Nanobody substitutions against tick glutaredoxin-2

A phenylalanine, lying beside a proline between the two active-site cysteines, is the most distinctive residue of this site on mitochondrial glutaredoxin-2 from ticks (Ixodoidea). The binder is a nanobody (VHH) of 117 residues. All structures and binding effects here are model predictions, and experiments might show something different.

Target sequence: MSAATDFIEQTLEKNPVVIFSKSYCPFCHKAKRVFDELQVPYLAVELDGRADGGDIQEVLKQKTGARTVPRVFVNKQCLGGGSDVENMYREEKLQKLLQSNGLL

Starting nanobody: EVQLVESGGGLVQPGRSLTLSCAASGFTSSGDIMGWYRQAPGKQRELVAAIRGSATLYADSVKGRFTISRDNAKNSIYLQMNSLRPEDTALYYCAADIPESPGPLYWGQGTQVTVSS

Co-folded model of the target and the binder:
């Protein structure tokens, strides 16, 4: 099991909401704003500040089918990217998911 | 390596229009994110507009006045800036992001836009 796999699993275990991100990515910022508006805390893992960022993206591809940022997780469940989160928010599905998990 | 060259900046009067251009060289595709950021003196660099394929994103302060567009054949993006205001005065940077890569954004050198009477 790779160090990147261990990191991702431990991060998802410790943090109910995780966004794998790049610090300057506009669509990552859009996803973050959704959680900010709901006042739900999240951990942002900024891949562009990490030497192992490529390894992490490769494991995310294997786990979720996509290596692109953002990759958004709630209680270890991948919600997809920024557009998926935005659509869920607009349809009030994200709010219900967060409520059912005791996060909202 | 991706290189970005901005052009089209200048001094304009309030209420006027200006078009910024950014030519990219090297490998880019319609799946990559390109955009415009700006930095006014004493302020942090802020997003102005971004485009990925047909999806666009605008800062609230420019929505309705600025339009980002992309010409894939010319590997270029544009920023049409209408109804310019003094607070739009800034150094405008073109940026590119390859979302499959962990690396930082590619940045251009910037082009100055000054809105003053």
């Amino acid at each position: 099991m790779s160090a990147a796999t261990d990191f991702i699993e431990q991060t998802l275990e410790k943090n109910p909401v995780v966004i794998f991100s790049k610090s300057y990515c506009p669509f990552c910022h859009k996803a973050k704003r959704v959680f900010d508006e709901l006042q739900v805390p999240y951990l942002a893992v900024e891949l562009d500040g990490r030497a192992d960022g490529g390894d992490i993206q490769e494991v995310l591809k294997q786990k979720t089918g996509a290596r692109t940022v953002p990759r958004v997780f709630v209680n270890k469940q991948c919600l997809g990217g920024g557009s998926d989160v935005e659509n869920m928010y607009r349809e009030e599905k994200l709010q219900k998911l967060l409520q059912s998990n005791g996060l909202l | 390596e991706v290189q970005l060259v901005e052009s089209g900046g200048g001094l304009v009067q309030p209420g006027r229009s200006l078009t910024l251009s950014c030519a990219a060289s090297g490998f880019t595709s319609s799946g990559d994110i390109m955009g415009w950021y700006r930095q006014a003196p004493g302020k942090q660099r802020e997003l102005v507009a971004a485009i990925r394929g047909s999806a666009t994103l605008y800062a609230d302060s420019v929505k309705g006045r600025f339009t980002i567009s992309r010409d894939n054949a010319k590997n270029s993006i544009y920023l049409q800036m209408n109804s310019l205001r003094p607070e739009d005065t800034a150094l405008y940077y073109c940026a590119a992001d390859i979302p499959e890569s962990p690396g930082p954004l590619y940045w251009g050198q910037g082009t100055q836009v000054t809105v003053s009477s």

Residues are numbered sequentially along each chain, not by an antibody scheme. Each round makes its substitutions in the running best, which at first is the starting design, and they carry forward only if the variant takes its place.

Round 1. P102->A replaces a CDR3 proline with a small, less constrained residue. The starting design has no reliable pose on the target, so the proline's contacts are unknown. Of the two, the running best and the variant, neither is predicted to be the clearly better binder. The variant does settle into a pose, with A102 against target G53 and its backbone hydrogen-bonded to target Q57, but a methyl group may bury too little surface to matter.

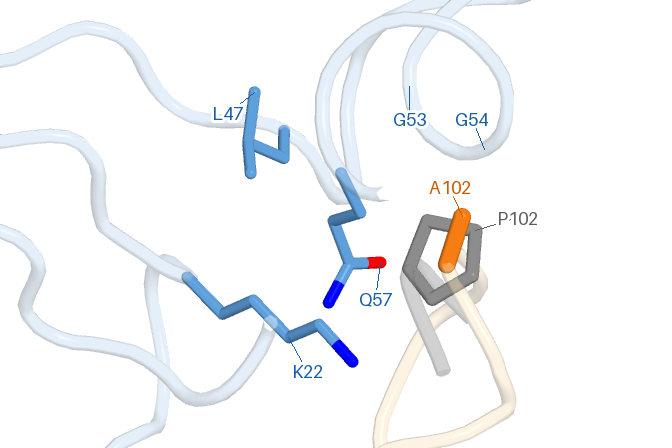
P102->A, with the old side chain in gray, the new one in orange, and target K22, L47, G53, G54 and Q57 in blue. In every panel, a dashed line is a polar contact in that particular model; the discussion ignores those that don't recur across predictions.

Round 2. A50->Y + S101->T puts an aromatic ring in CDR2 and adds a methyl group in CDR3, at positions with no assignable contacts. The binder with this pair is predicted to underperform the running best. It cannot be placed reliably either, so contacts do not explain the loss or say which substitution causes it.

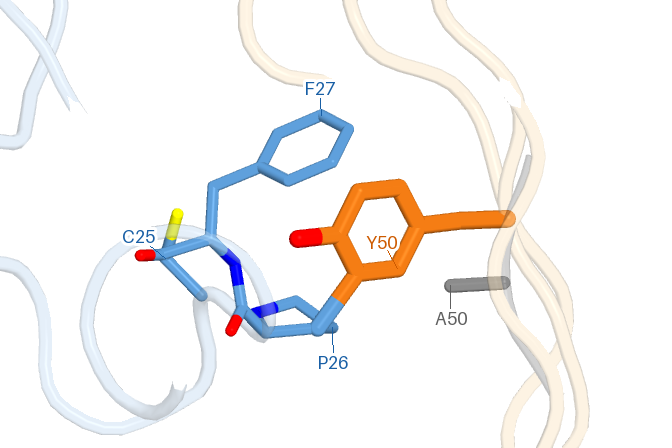
A50->Y with target C25, P26 and F27.

Round 3. I33->Q exchanges a hydrophobic CDR1 residue, whose partners are unknown, for a polar amide. Against the running best, the variant roughly ties on predicted affinity. Its pose remains uncertain, so the tie says little about what this position needs in a formed interface.

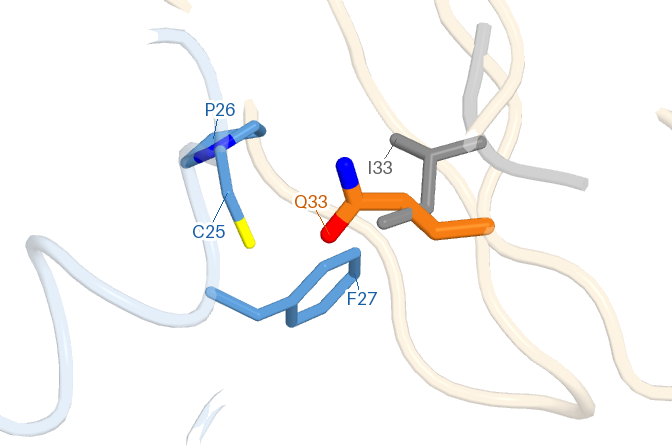
I33->Q with target C25, P26 and F27.

Round 4. D97->A removes a negative charge near the start of CDR3, again without known contacts. With it in place, the binder is expected to underperform the running best. No dependable pose emerges. The carboxylate may help either target recognition or the shape of the loop.

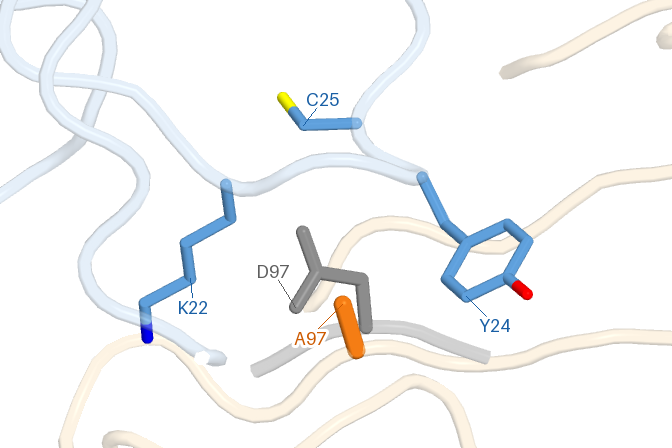
D97->A with target K22, Y24 and C25.

Round 5. P102->L gives the position from round 1, still without assigned contacts, a larger aliphatic side chain. Predicted binding goes up, and the variant becomes the running best. L102 nestles against target K22, L47, D48 and G53. Since alanine makes little difference here, the gain probably comes from leucine reaching target L47 and the nonpolar parts of its neighbors, beyond any effect of removing proline.

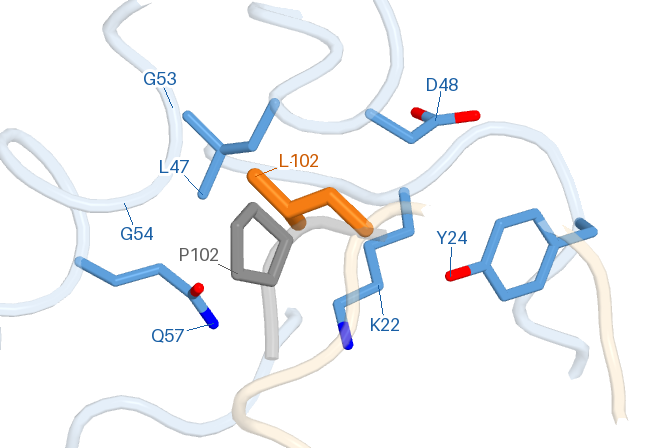
P102->L with target K22, Y24, L47, D48, G53, G54 and Q57.

Round 6. E100->D + G103->F shortens an acid that grazes target Q57 and R67, and replaces a glycine whose backbone hydrogen-bonds to target Y24. Compared with the running best, the pair is predicted to reduce affinity greatly. The binder no longer has a reliable pose. A phenyl ring may crowd target Y24 or disturb a turn that needs glycine, although the shorter acid could also contribute.

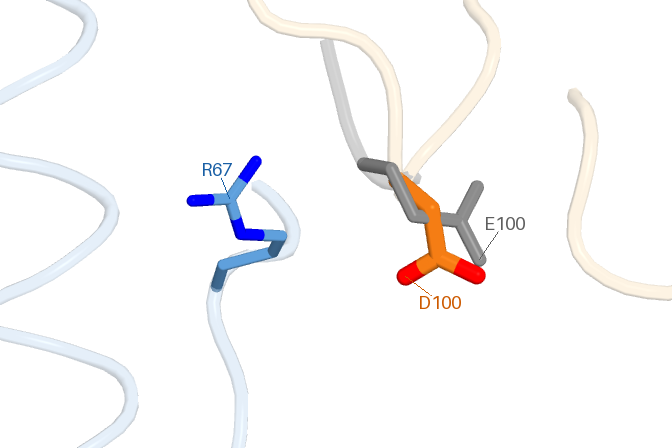
E100->D with target R67, the old binder laid onto the new pose.

Round 7. P99->E replaces a CDR3 proline that rests on target R67 and T68 and makes backbone hydrogen bonds to target K22 and Q57. Of the two designs, the better predicted binder is the variant, which becomes the running best. E99 retains only the packing against target T68, and binder I98 loses its backbone hydrogen bond to target K22. These contacts do not explain the gain. A negative charge near target R67, or a less constrained loop, may help.

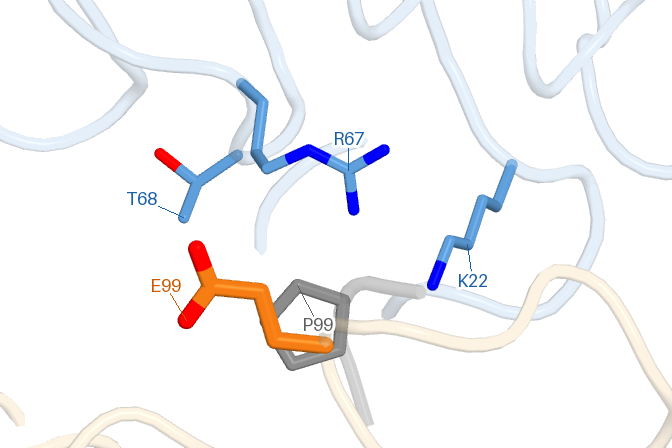
P99->E with target K22, R67 and T68.

Round 8. G31->I + L105->P changes a CDR1 glycine with no consistent target contact and a CDR3 leucine that lies against target Y24. The binder with both is predicted to outbind the running best, and both carry forward. I31 finds no steady partner, P105 still lies against target Y24, and binder D97 stops packing on that ring. Proline may stiffen the loop while preserving the contact, but this round does not separate the two substitutions.

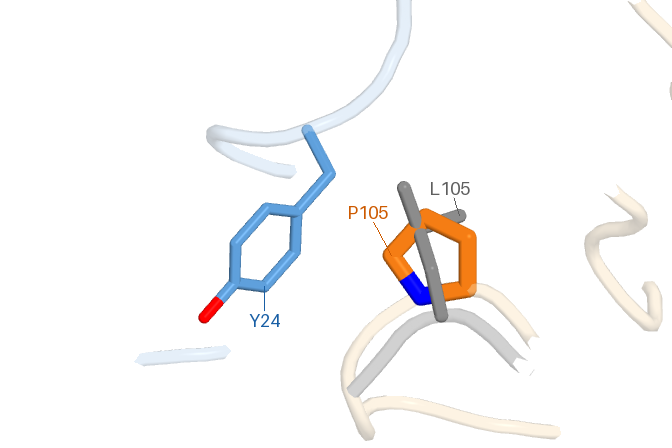
L105->P with target Y24.

Round 9. R52->V + P104->W alters two loops. In CDR2, R52 leans on target F27 and hydrogen-bonds to the backbone of target V69, while in CDR3, P104 just brushes target Y24. Against the running best, the variant loses heavily on predicted affinity. Its placement becomes uncertain. Valine lacks arginine's reach and side-chain hydrogen bonding, and tryptophan may be too bulky beside target Y24, so either could be responsible.

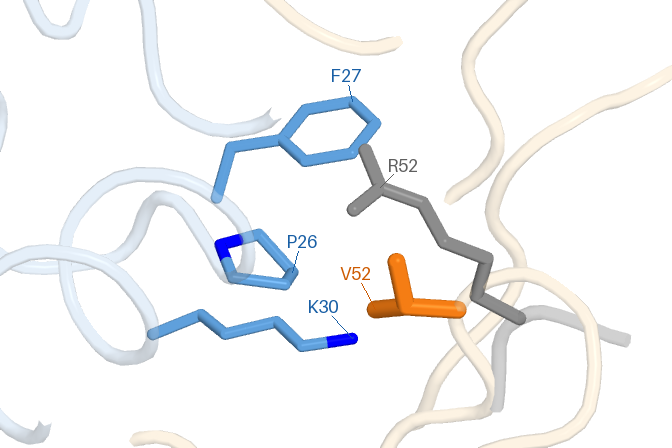
R52->V with target P26, F27 and K30, the old binder laid onto the new pose.

Round 10. I33->M + P104->V replaces an isoleucine packed against target F27 and the proline at the edge of target Y24. With these in place, the binder is modelled to fall far short of the running best. M33 reaches target P26 as well as F27, V104 skims target Y24, and binder E99 gains a backbone hydrogen bond to target Q57. However, binder L102 loses contact with target K22 and D48. A shift in CDR3 that partly unseats the leucine may outweigh the additions, though neither substitution can be singled out.

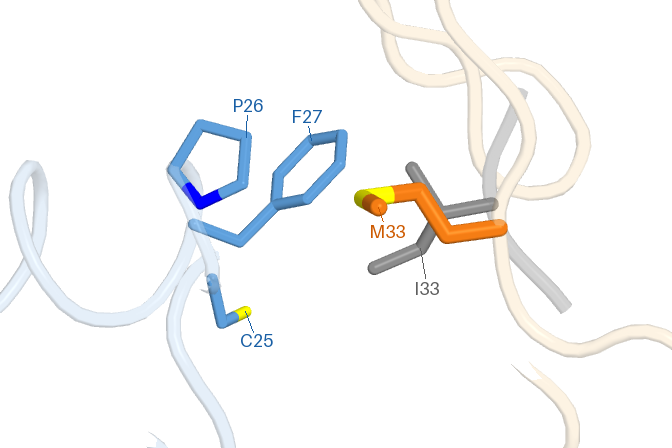
I33->M with target C25, P26 and F27.

Round 11. E100->I + S101->K removes an acid in slight contact with target Q57 and adds a positive charge where the backbone hydrogen-bonds to target K22. Computed binding goes up, making this the running best. I100 only grazes target Q57 and R67, and K101 keeps the backbone bond. Next door, binder E99 gains a salt bridge to target R67 and a backbone hydrogen bond to target Q57. The pair may therefore act indirectly, by positioning that glutamate better.

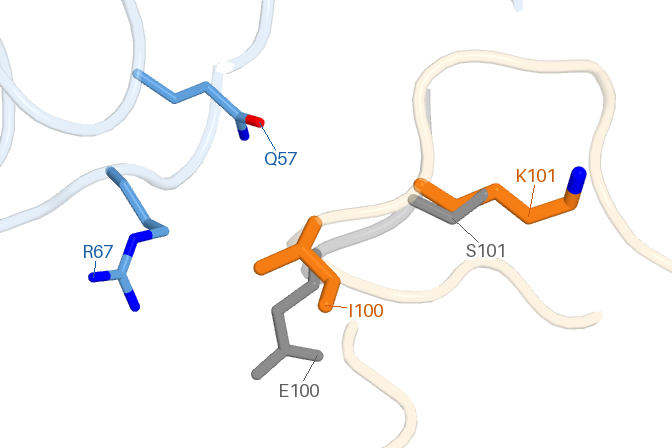
E100->I + S101->K with target Q57 and R67.

Round 12. K101->G + P105->L strips the side chain from a residue whose backbone bonds to target K22, and restores leucine where proline meets target Y24. Compared with the running best, the pair is predicted to reduce affinity. Both contacts survive, and binder D97 adds packing and a hydrogen bond to target Y24, so the contacts offer no clear reason. Both substitutions free the backbone, which may make CDR3 costlier to order on binding.

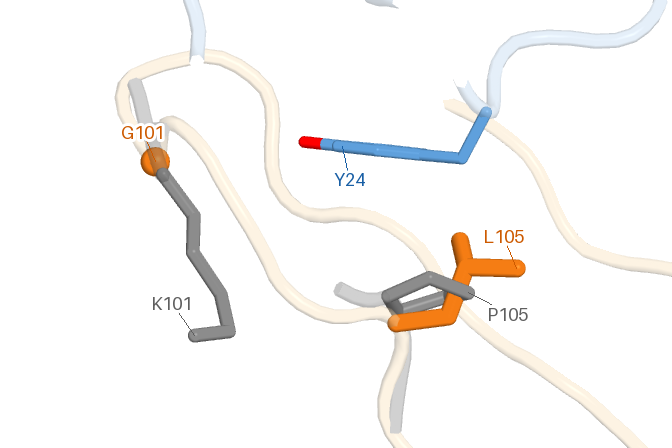
K101->G + P105->L with target Y24.

Round 13. A50->L enlarges a CDR2 alanine that sits against target P26 and F27. Of the two designs, the running best is by far the better predicted binder. The variant has no dependable pose. The two target rings probably leave room for little more than a methyl group, which would also fit the loss with tyrosine in round 2.

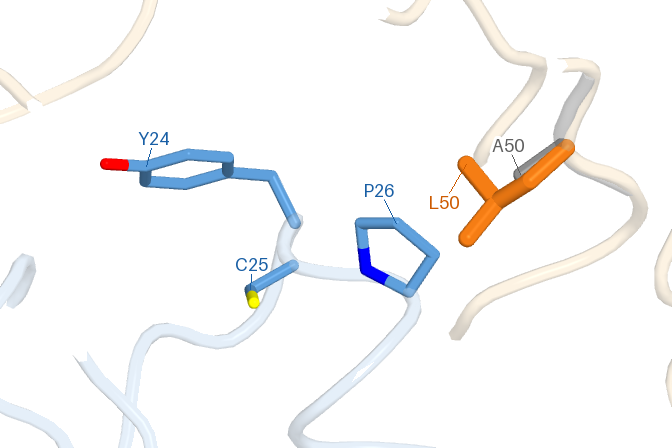
A50->L with target Y24, C25 and P26, the old binder laid onto the new pose.

Round 14. L102->Y puts an aromatic side chain where leucine contacts target K22, L47, D48 and G53. The binder with tyrosine is predicted to underperform the running best by a wide margin. It can no longer be placed with confidence. Size alone seems insufficient here, as a long, flat ring with a hydroxyl may not fit the surface that accommodates branched leucine.

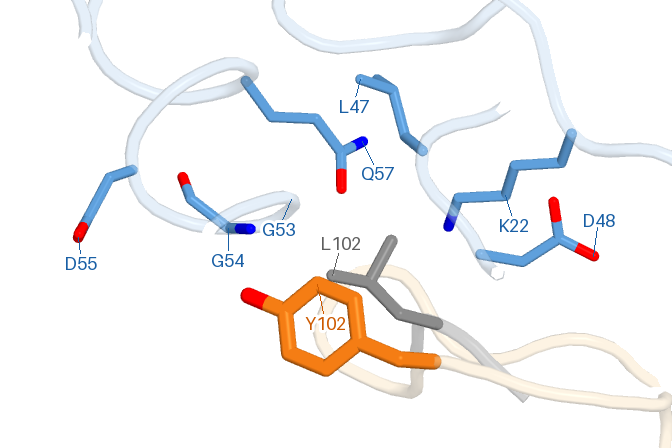
L102->Y with target K22, L47, D48, G53, G54, D55 and Q57.

Round 15. I51->V + R52->G trims a residue in marginal contact with target F27 and removes the arginine side chain that engages target F27 and the V69 backbone. Against the running best, the variant loses badly on computed affinity. No reliable pose remains. Loss of the arginine is the likelier cause, since round 9 shares it and ends similarly, but neither round changes it alone.

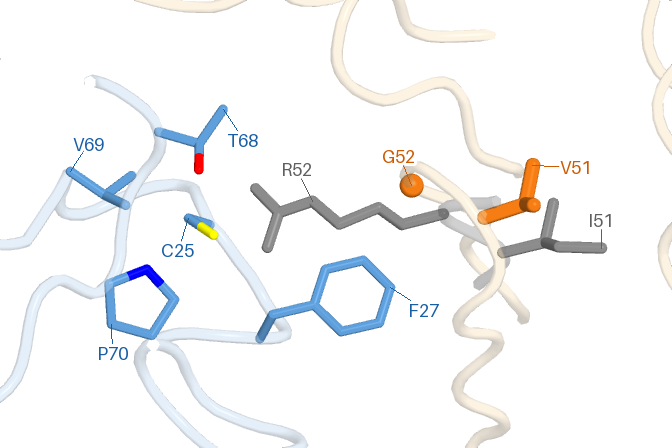
I51->V + R52->G with target C25, F27, T68, V69 and P70.

Round 16. P104->K puts a flexible, charged residue in place of a proline that, in the current running best, packs against target Y24. With lysine there, the binder is expected to underperform the running best. K104 makes only glancing contact with the tyrosine. Proline rings often sit well on aromatic faces and also restrain the backbone, and lysine probably gives up both advantages.

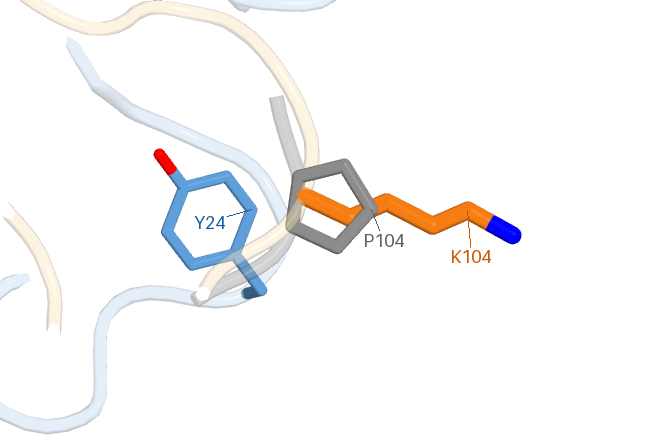
P104->K with target Y24.

Round 17. P104->S exchanges the same proline on target Y24 for a small, polar residue. Predicted binding goes down. S104 hardly reaches the ring, and although binder D97 gains packing and a hydrogen bond there, this apparently does not compensate. Since both a long charged residue and a short neutral one lose, the missing proline is the simplest explanation.

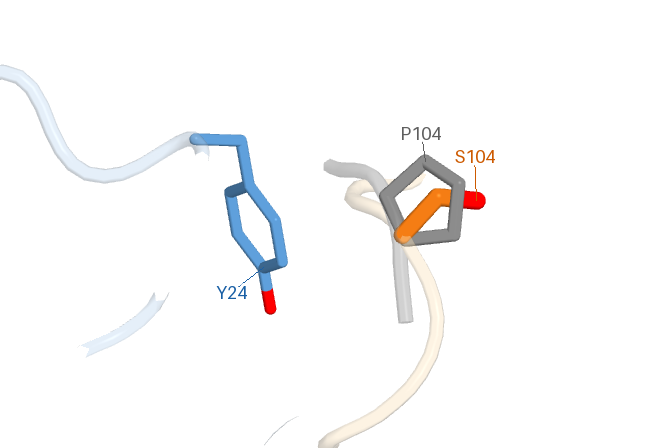
P104->S with target Y24.

Round 18. L102->P returns the starting residue to the position that meets target K22, L47, D48 and G53. Compared with the running best, it is predicted to reduce affinity sharply. P102 lies against target L47, G53 and G54 and forms a backbone-to-backbone hydrogen bond with target D48. Elsewhere, binder Y37 and D97 gain hydrogen bonds to target Y24, binder A55 replaces A50 against target F27, and binder E99 loses its salt bridge to target R67. Proline seems to shift the whole interface into a less favorable arrangement.

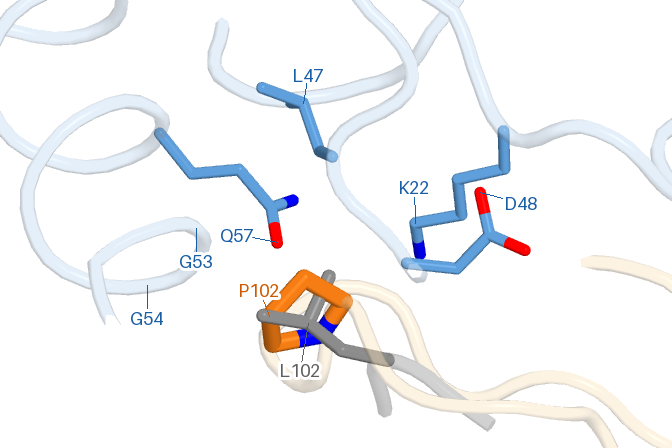
L102->P with target K22, L47, D48, G53, G54 and Q57.

Round 19. G103->E adds an acidic side chain to a CDR3 residue that now only brushes target Y24. Of the two designs, the better predicted binder is the running best. E103 makes a backbone hydrogen bond to target Y24, but the salt bridge between binder E99 and target R67 disappears. Glycine may permit a loop shape that supports this bridge, and a need for glycine would also fit round 6.

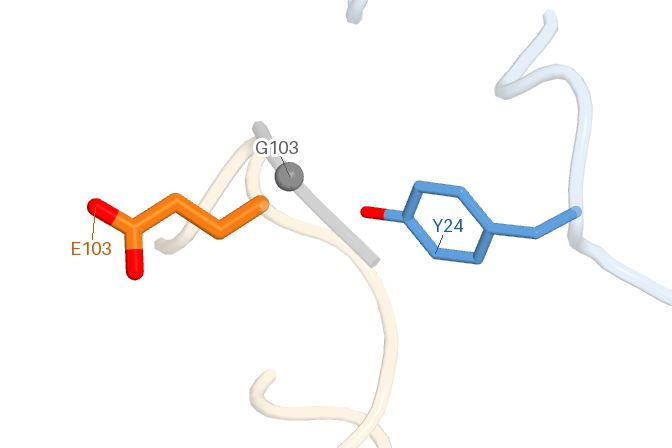
G103->E with target Y24.

The overall best is the design from round 11, carrying G31->I + P99->E + E100->I + S101->K + P102->L + L105->P. It is predicted to bind far better than the start, and its modelled interface is moderately confident.

Final nanobody: EVQLVESGGGLVQPGRSLTLSCAASGFTSSIDIMGWYRQAPGKQRELVAAIRGSATLYADSVKGRFTISRDNAKNSIYLQMNSLRPEDTALYYCAADIEIKLGPPYWGQGTQVTVSS

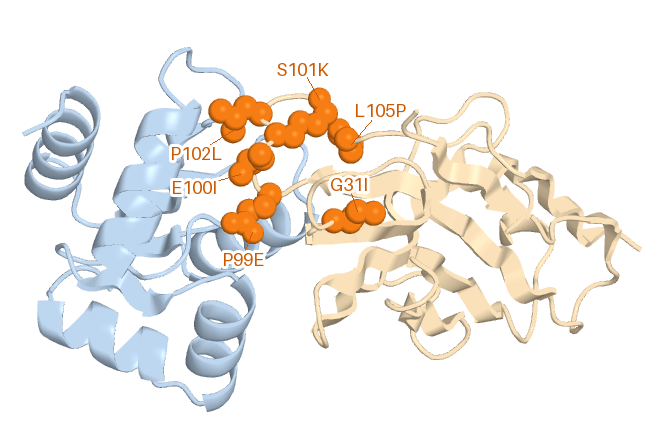
The whole final complex, with the target in pale blue, the binder in pale orange and the side chains that differ from the start as orange spheres.

The predictions favor a close, largely nonpolar fit around target P26 and F27. Binder I33 meets the phenylalanine, the binder's framework L47 meets the proline, and binder A50 and L57 touch both, with L57 also reaching target K30. Position 50 does best kept small. Position 52 appears to want arginine, which can lie on target F27 while bonding to the backbone of target V69, though that evidence comes from paired substitutions.

In CDR3, the clearest preference is for leucine at 102, against target K22, L47, D48 and G53. Glutamate is favored at 99, where it pairs with target R67. Target K22 is held by a salt bridge from binder D97 and by the backbones of binder I98 and K101. Beside target Y24, the predictions favor glycine at 103 and proline at 104, with less direct support for proline at 105. The separate contributions of binder I31, I100 and K101 remain unresolved.

The changes to avoid, by these predictions, are bulk at binder position 50, tyrosine or proline at 102, and replacement of binder R52, D97, G103 or P104. An extra hydrogen bond to target Y24 appears to be a poor trade when it loosens CDR3 or costs the salt bridge to target R67.